# Fitting a nanobody to an Aeromonas primase-helicase zinc-binding domain protein

A binding site built from helices and short loops poses a mixed chemical problem. Its nonpolar side chains reward burial, while its charged groups and exposed backbone must give up water when a partner covers them. The target here, a primase-helicase zinc-binding domain-containing protein from Aeromonas, presented such a site. All structures and binding outcomes described below were computed, and none was measured.

Target sequence: MTMAIKGGASPRFVSDVAAAACGHWPELLAAVGIDTPSRGKHGPCPACGGKDRFRLDDKGGRGTWICSQCGNGDGLDLVCRVFSTPPKEAAELIAPLVGLPAGGLDPIERERIQRQQQARAEQ

Starting nanobody sequence: QVQLAESGGGLVQPGGSLRLSCSASGGLSLKYYVGWYRQAPGKQRELVASITNIGGERTNYADSVKGRFTISRDNVEKRVYLEMNNLKPEDTAVYYCNAIWKAKNYWGQGTQVTVSS

Computed backbone of the complex, before any changes:
Amino acid sequence: MTMAIKGGASPRFVSDVAAAACGHWPELLAAVGIDTPSRGKHGPCPACGGKDRFRLDDKGGRGTWICSQCGNGDGLDLVCRVFSTPPKEAAELIAPLVGLPAGGLDPIERERIQRQQQARAEQ
Amino acid sequence: QVQLAESGGGLVQPGGSLRLSCSASGGLSLKYYVGWYRQAPGKQRELVASITNIGGERTNYADSVKGRFTISRDNVEKRVYLEMNNLKPEDTAVYYCNAIWKAKNYWGQGTQVTVSS
């Protein structure tokens, strides 16, 4: 069966966002409200809140990080962890910031998700 | 509380021009991502134009408005504009400003644009 890769749940969407984000992670993390120590310095982990256990290395522009309790990952992994979201949703937060309109989401789908989030927040 | 406000809508004849303005209050920043969307009656809300400053200032336009609409940002006045030229009846819609700030989407109340002969 041939897979037609168009918007929506495409693995290509997440990798395209990661590629476009390359080189911009300190600024992107700030834009989504994730506080990190200065690059290369230890400080509080934005995911677990632990003191002095987190470092943003940003190796190869990929937003790489390490926390002695949380492990490690790239910039999208950090967004996933801080906001407790799957990679697709994390990529959806980042995509407009890097000039990639949500290729897999039309405006109705995006609006529907926002209404869902509003309804959940009001409980 | 944080709010977005659109202005500049109105009634205009085909071929005319309008400039929409988006402003923010309550500490909301227009620094990162701002998009203009539109929704006509019975249709889906669609992206018209967007501007981001991550990795330098970059703009994007829907094919239907490319060459006619221009999005711009004024960092001094903290406003984002949508200049709409050569307006057509199919541009008739409510236009919404959208900003992404601290991982949340913010929307204005919308401003009506009507293009009618």
């Amino acid at each position: 069966m041939t897979m037609a890769i168009k918007g929506g749940a495409s693995p290509r969407f997440v990798s395209d966002v990661a590629a476009a984000a390359c080189g911009h992670w300190p600024e992107l993390l700030a834009a989504v409200g994730i506080d990190t120590p200065s690059r290369g310095k230890h400080g509080p982990c934005p995911a677990c809140g632990g003191k002095d256990r987190f470092r943003l290395d940003d190796k190869g522009g990929r937003g790489t990080w390490i926390c002695s309790q949380c492990g490690n990952g790239d910039g999208l992994d950090l967004v996933c962890r801080v906001f407790s979201t799957p990679p697709k949703e994390a990529a959806e937060l980042i995509a407009p910031l890097v000039g990639l309109p949500a290729g897999g989401l039309d405006p109705i789908e995006r609006e529907r998700i926002q209404r869902q989030q509003q309804a959940r927040a009001e409980q | 509380q944080v709010q977005l406000a659109e202005s500049g809508g109105g009634l205009v004849q085909p071929g005319g021009s309008l400039r929409l303005s988006c402003s923010a209050s309550g500490g909301l920043s227009l620094k990162y991502y701002v998009g203009w969307y539109r929704q006509a009656p019975g249709k889906q809300r669609e992206l018209v134009a967007s501007i981001t400053n991550i990795g330098g200032e970059r703009t994007n336009y829907a094919d239907s408005v490319k060459g006619r609409f221009t999005i711009s940002r004024d960092n001094v006045e903290k406003r984002v504009y949508l200049e709409m030229n050569n307006l057509k009846p199919e541009d008739t819609a409510v236009y919404y400003c959208n900003a992404i700030w601290k991982a949340k989407n913010y929307w204005g109340q919308g401003t009506q644009v009507t293009v009618s002969s």

Residues are numbered sequentially along each chain, without an antibody numbering scheme.

The starting nanobody used all three of its binding loops (CDRs). In CDR1, Tyr32 lay against target Ala31 and Tyr33 against target Pro96. In CDR2, Ile54 met target His24, Glu27, Leu28 and Leu97, while Thr52 and Arg58 hydrogen-bonded to the target backbone at Leu97 and Val98. In CDR3, Ile100 touched target Pro96, Lys102 shared a backbone hydrogen bond with target Ala31, and Ala103 rested on target Phe83 and Leu93.

## Ile100→Tyr

Per the model, Ile100→Tyr probably boosted affinity for the target. The isoleucine had reached only target Pro96, whereas the tyrosine spanned Leu93, Pro96 and Leu97 and hydrogen-bonded to the Leu93 backbone. A broad ring with a polar tip seemed to suit this nonpolar patch and its accessible backbone. Binder Asn105 and Trp107 also gained contact with target Pro107, although binder Ala103 left Leu93. This became the best design so far.

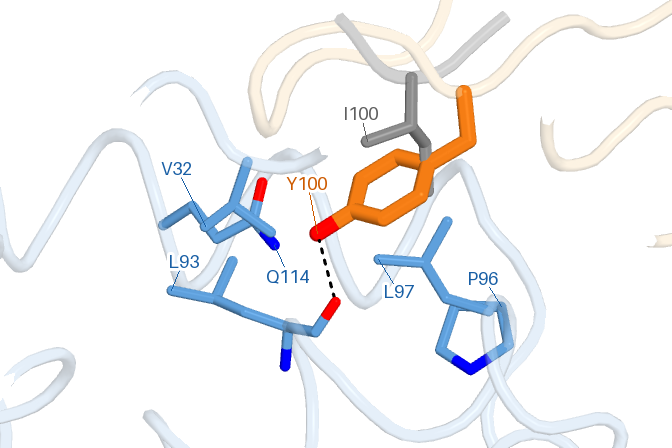
Ile100→Tyr, with the old side chain in gray, the new one in orange, and target residues including Leu93, Pro96 and Leu97 in blue. Throughout, dashed lines are the polar contacts of just the one model drawn; only those that persist from model to model count as bonds in the text.

## Tyr32→Ser + Thr52→Asn

The predicted effect of Tyr32→Ser + Thr52→Asn on affinity was detrimental. Binder Tyr32 had covered target Glu27 and Ala31, but serine only grazed Ala31 and Leu97. Asn52 kept the threonine's contacts and added a hydrogen bond to the backbone of target Pro96. The lost ring may have outweighed that bond, though the mutations were not tested separately. Neither was kept.

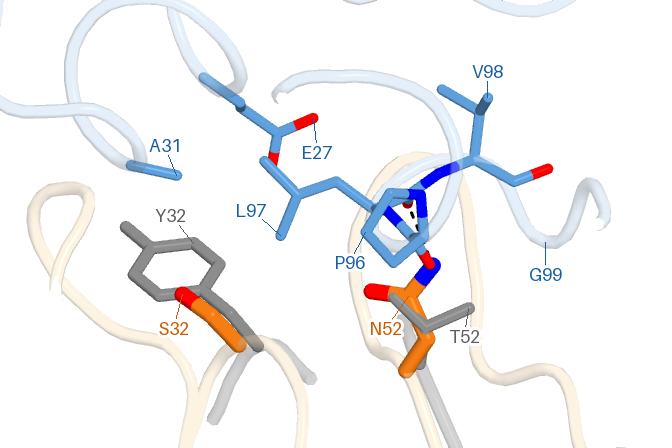
Tyr32→Ser + Thr52→Asn beside target Glu27, Ala31, Pro96 and Leu97.

## Tyr33→Trp + Ile54→Thr

When Tyr33→Trp + Ile54→Thr was modeled, the complex was greatly destabilized. No reliable binding geometry emerged, so the new contacts were unknown. Tryptophan may have been too bulky for the tyrosine's place on target Pro96, or threonine too small and polar to replace isoleucine against target His24, Glu27 and Leu28.

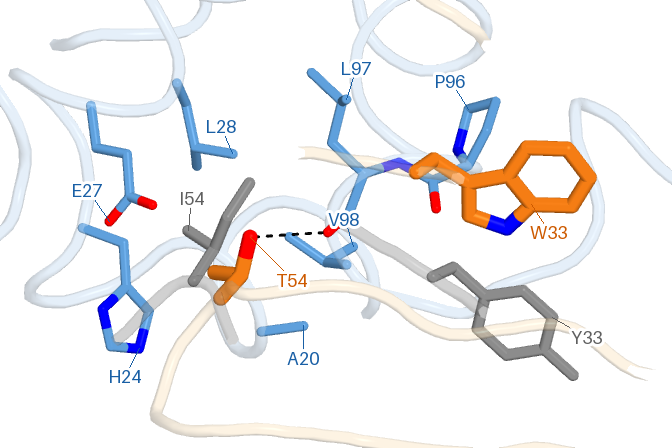
Tyr33→Trp + Ile54→Thr with target His24, Glu27, Leu28 and Pro96.

## Tyr32→Leu + Gly55→Thr

According to the model, Tyr32→Leu + Gly55→Thr probably lowered affinity sharply. Leu32 retained target Ala31 but lost Glu27. In CDR2, Thr55 pressed against target His24 and Val98, where glycine had only brushed His24. The added contact did not rescue the design, perhaps because the ring was missed or because a branched residue strained the loop.

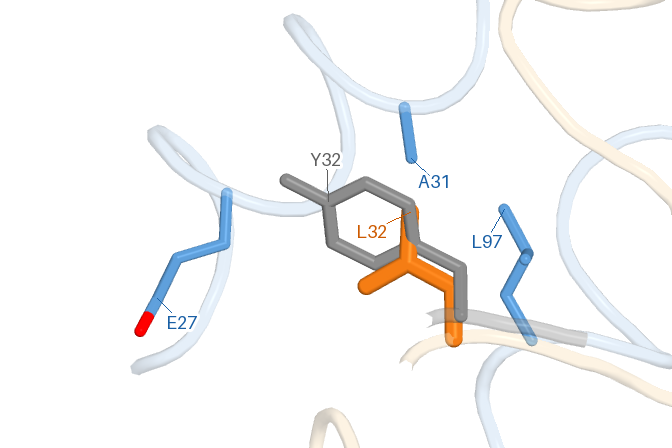
Tyr32→Leu near target Glu27, Ala31 and Leu97.

## Tyr100→Asn + Ala103→Leu

The computed effect of Tyr100→Asn + Ala103→Leu on affinity was strongly detrimental. Leu103 extended the alanine's contact with target Phe83 to Val32 and Leu93. However, Asn100 made no lasting contact, giving up the tyrosine's packing and hydrogen bond, and binder Asn105 lost target Pro107. The larger residue at 103 apparently could not compensate.

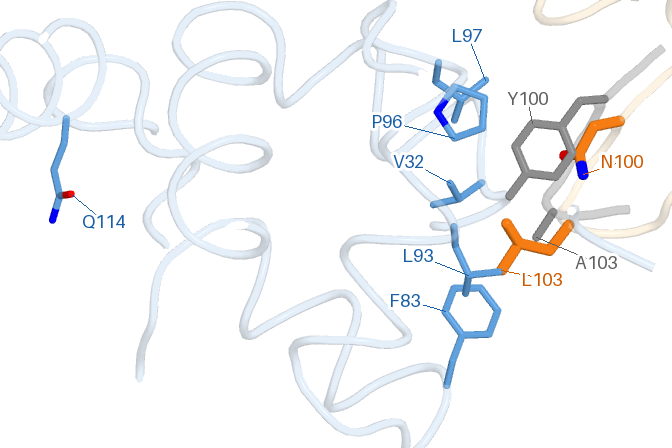
Tyr100→Asn + Ala103→Leu among target Val32, Phe83, Leu93, Pro96 and Leu97.

## Tyr100→Phe

Modeling Tyr100→Phe destabilized the complex. Phenylalanine still lay against target Leu93 and Leu97 and reached Arg110, but it lost Pro96 and the hydrogen bond to Leu93. A new bond from the backbone of binder Ala103 to target Gln114 did not make up the difference. Because the mutation removed only a hydroxyl, that group probably helped to anchor the ring. Tyr100 stayed.

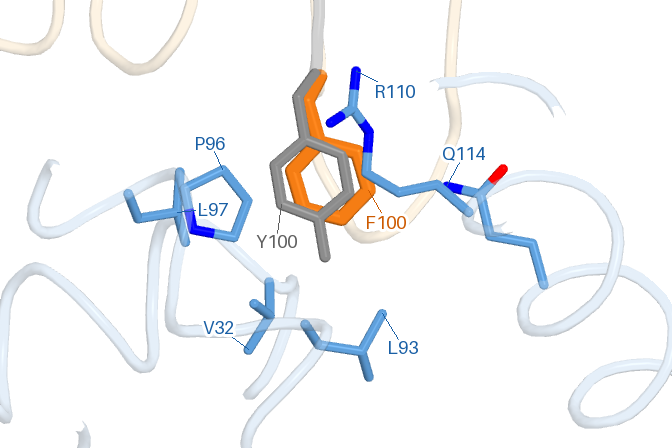
Tyr100→Phe with target Leu93, Pro96, Leu97, Arg110 and Gln114.

## Tyr32→Ile + Ile54→Arg

Per the model, Tyr32→Ile + Ile54→Arg probably caused a large drop in affinity. The nanobody could not be placed with confidence. The pair removed the ring from target Glu27 and Ala31 and introduced a long, charged side chain where isoleucine had met target Leu28. Either could have been costly, despite the possible attraction between arginine and Glu27.

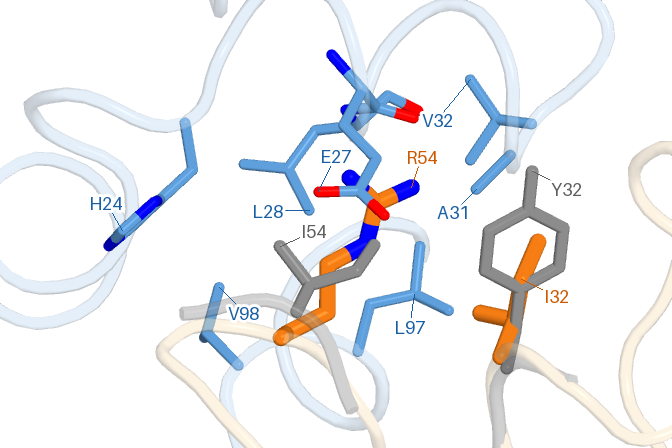
Tyr32→Ile + Ile54→Arg laid onto the earlier design's pose, with target His24, Glu27, Leu28 and Ala31.

## Ala103→Asp

The expected effect of Ala103→Asp on affinity was severely detrimental. Alanine had rested on target Phe83, whereas aspartate only skimmed target Val32, Gly33, Gln114 and Gln118. Neighboring binder Lys102 also lost its contact with Gly33. A carboxylate is expensive to strip of water beside a nonpolar ring, which may have pushed this part of CDR3 away.

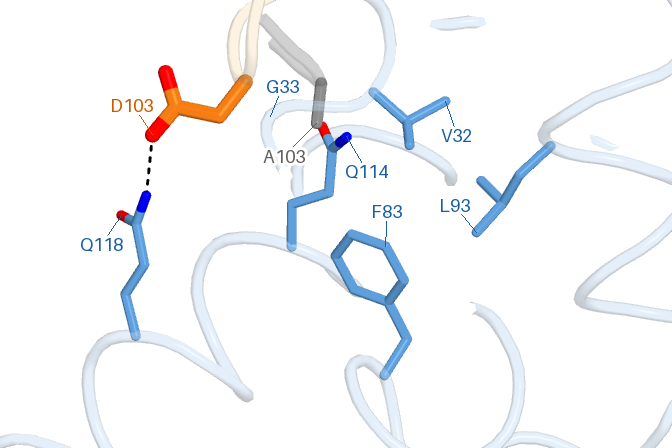
Ala103→Asp near target Val32, Gly33, Phe83, Gln114 and Gln118.

## Tyr33→Trp + Asn105→Arg

When Tyr33→Trp + Asn105→Arg was modeled, the complex became much less stable. The original residues had touched target Pro96 and Pro107, respectively, but the mutant gave no dependable arrangement. A second such result with Trp33 cast suspicion on the larger ring, without excluding an effect of the arginine in CDR3.

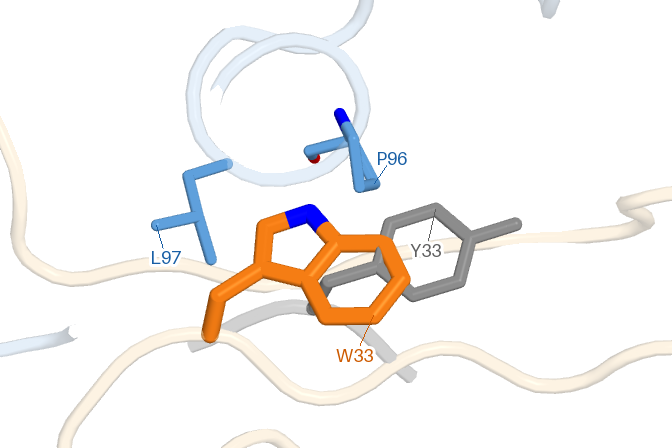
Tyr33→Trp beside target Pro96 and Leu97.

## Thr52→Val + Arg58→Gln

The model indicated that Thr52→Val + Arg58→Gln probably raised affinity. Val52 stayed against target Leu97 without the threonine's hydrogen bond, and Gln58 scarcely reached target Val98, to which arginine had bonded. Binder Asn105 also lost target Pro107. These contacts did not explain the gain, although valine, similar in shape to threonine, may have been easier to bury. Both mutations joined Tyr100 in the best design so far.

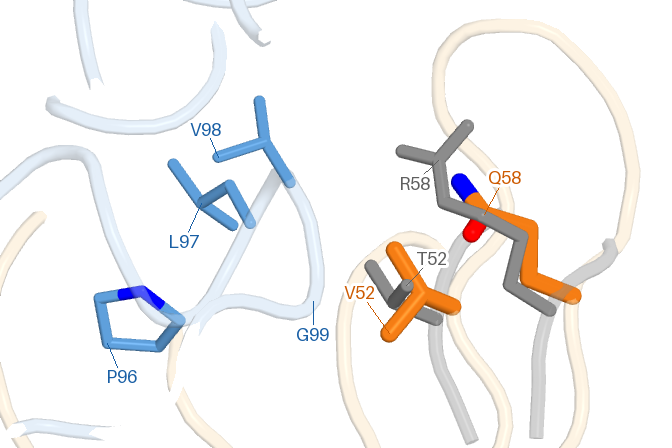
Thr52→Val + Arg58→Gln along target Pro96, Leu97, Val98 and Gly99.

## Ser29→Thr + Gln58→Arg

The predicted effect of Ser29→Thr + Gln58→Arg on affinity was beneficial. Restoring arginine recovered the hydrogen bond to the backbone of target Val98, and binder Val52 now met target Gly99. Position 29 in CDR1 made no persistent contact as either residue. Arginine was therefore the likelier cause, though an indirect effect of threonine remained possible. Both were carried forward in the best design so far.

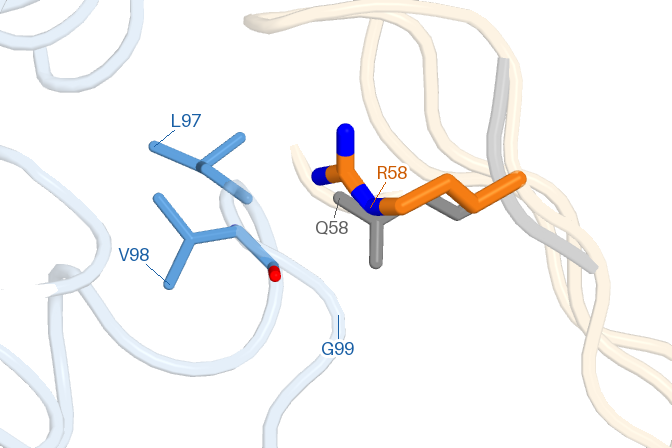
Gln58→Arg with the old binder laid onto the new pose, beside target Leu97, Val98 and Gly99.

## Asn53→Glu + Tyr100→Arg

With Asn53→Glu + Tyr100→Arg, the modeled complex was strongly destabilized. Arg100 kept only target Pro96, losing Leu93, Leu97 and the hydrogen bond. Glu53 in CDR2, like the asparagine, hardly touched target Glu27, but it brought a like charge nearby.

The nanobody shifted. Its Val52, Gly55 and Ala103 gained contacts, while its Tyr32 lost target Glu27 and Leu97 and its framework Tyr37 lost target Pro107. This was consistent with Tyr100 helping to set the orientation, though repulsion at position 53 may have contributed.

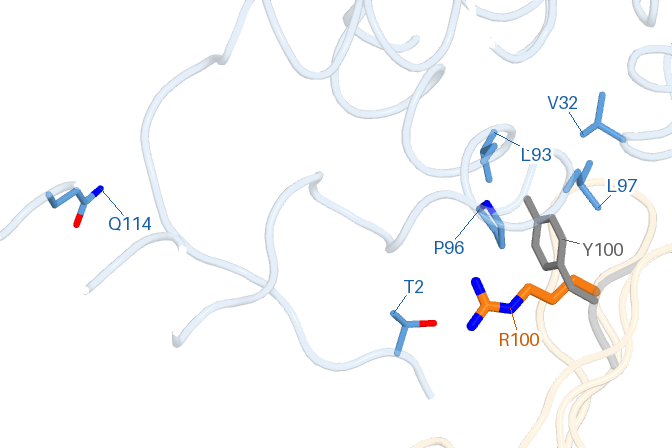
Tyr100→Arg near target Leu93, Pro96 and Leu97.

## Tyr32→Arg + Val52→Leu

Per the model, Tyr32→Arg + Val52→Leu probably reduced affinity greatly. No trustworthy complex was obtained. Arginine may have been a poor substitute for a ring lying across target Glu27, Ala31 and Leu97, and leucine may have crowded the valine's position against target Gly99.

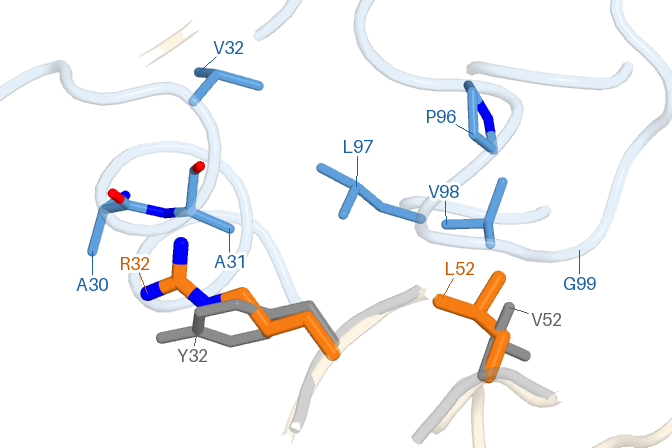
Tyr32→Arg + Val52→Leu laid onto the earlier design's pose, with target Ala31, Leu97 and Gly99.

## Tyr32→Trp + Tyr33→Asp

The computed effect of Tyr32→Trp + Tyr33→Asp on affinity was highly detrimental. The binding geometry was left unresolved. Keeping an aromatic residue at 32 was not enough, either because tryptophan fitted poorly over target Ala31 or because aspartate could not replace the ring on target Pro96.

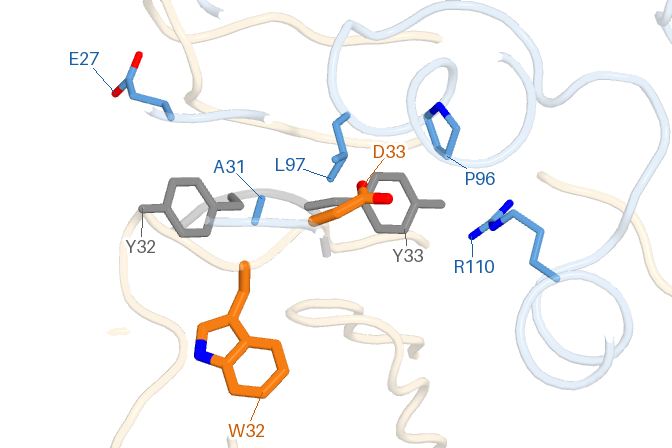
Tyr32→Trp + Tyr33→Asp with target Glu27, Ala31, Pro96 and Leu97.

## Tyr32→Ser + Tyr33→Asp

When Tyr32→Ser + Tyr33→Asp was modeled, the complex was severely destabilized. Again no convincing placement emerged. Two short, polar side chains presumably could not cover the target surface that the tyrosines had occupied, including Ala31, Pro96 and Leu97.

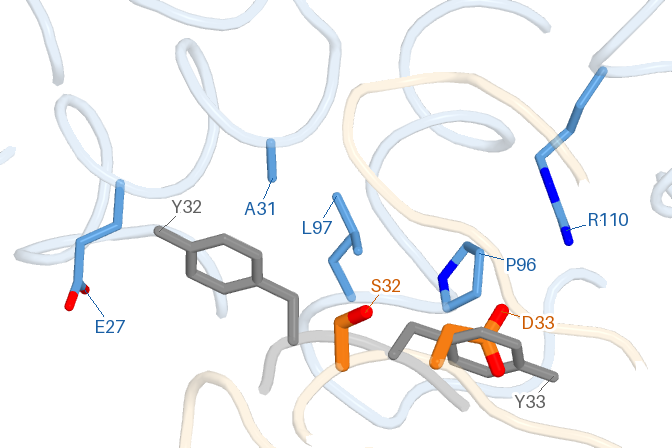
Tyr32→Ser + Tyr33→Asp near target Glu27, Ala31, Pro96 and Leu97.

## Tyr32→Gln + Val52→Ala

According to the model, Tyr32→Gln + Val52→Ala probably weakened binding by a wide margin. Gln32 retained only target Ala31, and Ala52 touched target Leu97 instead of Gly99. Binder Arg58 and Asn60 picked up contacts with Gly99. The unchanged Tyr100 lost target Leu93 and Pro96 and bonded to target Gln114 instead, suggesting that mutations in the other loops could dislodge CDR3.

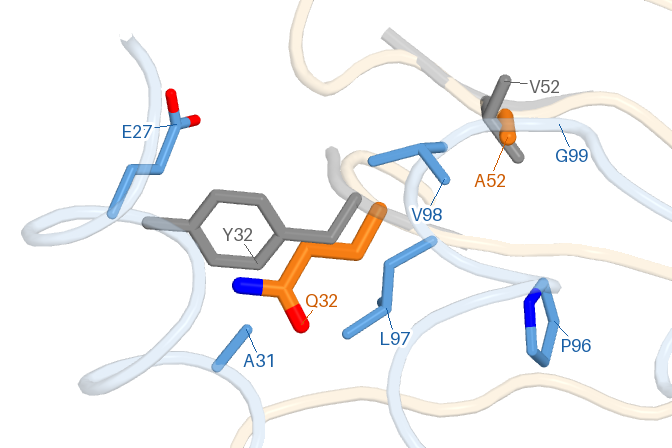
Tyr32→Gln + Val52→Ala beside target Glu27, Ala31, Leu97 and Gly99.

## Asn53→Asp + Ile54→Glu

The expected effect of Asn53→Asp + Ile54→Glu on affinity was strongly detrimental. No reliable contacts could be assigned. The pair introduced two carboxylates at positions that had lain near target Glu27 and removed the isoleucine from target His24 and Leu28. Charge repulsion and lost nonpolar contact were both plausible causes.

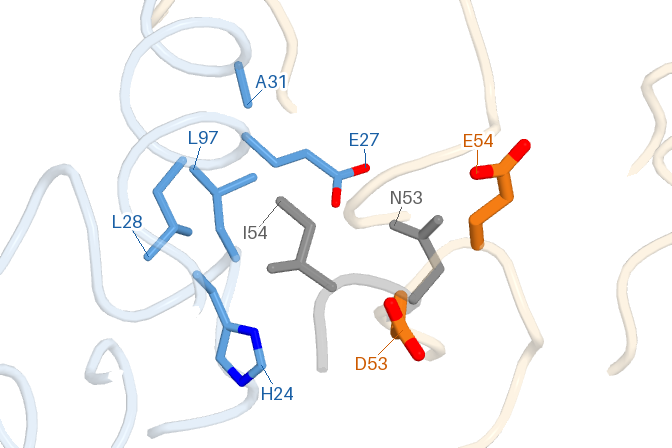
Asn53→Asp + Ile54→Glu laid onto the earlier design's pose, with target His24, Glu27 and Leu28.

## Ser29→Thr + Thr52→Val + Ile100→Tyr

The best design overall carried these three mutations, with Arg58 restored. It was predicted to bind far better than the starting nanobody, and its interface was modeled with confidence.

Final sequence: QVQLAESGGGLVQPGGSLRLSCSASGGLTLKYYVGWYRQAPGKQRELVASIVNIGGERTNYADSVKGRFTISRDNVEKRVYLEMNNLKPEDTAVYYCNAYWKAKNYWGQGTQVTVSS

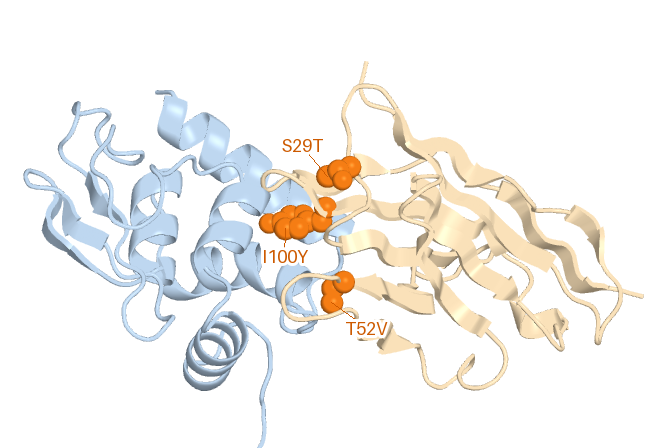
The whole final complex, with the target in pale blue, the binder in pale orange, and side chains that differ from the start as orange spheres.

## What the target asked of a binder

The predictions favored nonpolar contact secured by hydrogen bonds to the target backbone. The clearest case was binder Tyr100, whose ring covered target Leu93, Pro96 and Leu97, and which even phenylalanine could not match. Nearby, small, nonpolar Ala103 suited target Phe83, and the backbone of Lys102 bonded to target Ala31. Framework Tyr37 and Trp107 extended the interface to target Pro107, with Trp107 also bonding to target Glu111.

Evidence for the other loops came from paired mutations and was less specific. It favored tyrosines at binder positions 32 and 33, compact valine at 52, hydrophobic isoleucine at 54, and arginine at 58 to reach the backbone of target Val98.

The predictions argued against aspartate at 103, acidic residues facing target Glu27, polar or charged replacements for Ile54, and exchanging the tyrosines at 32, 33 or 100. A new contact elsewhere did not make up for losing one of those rings in any modeled design.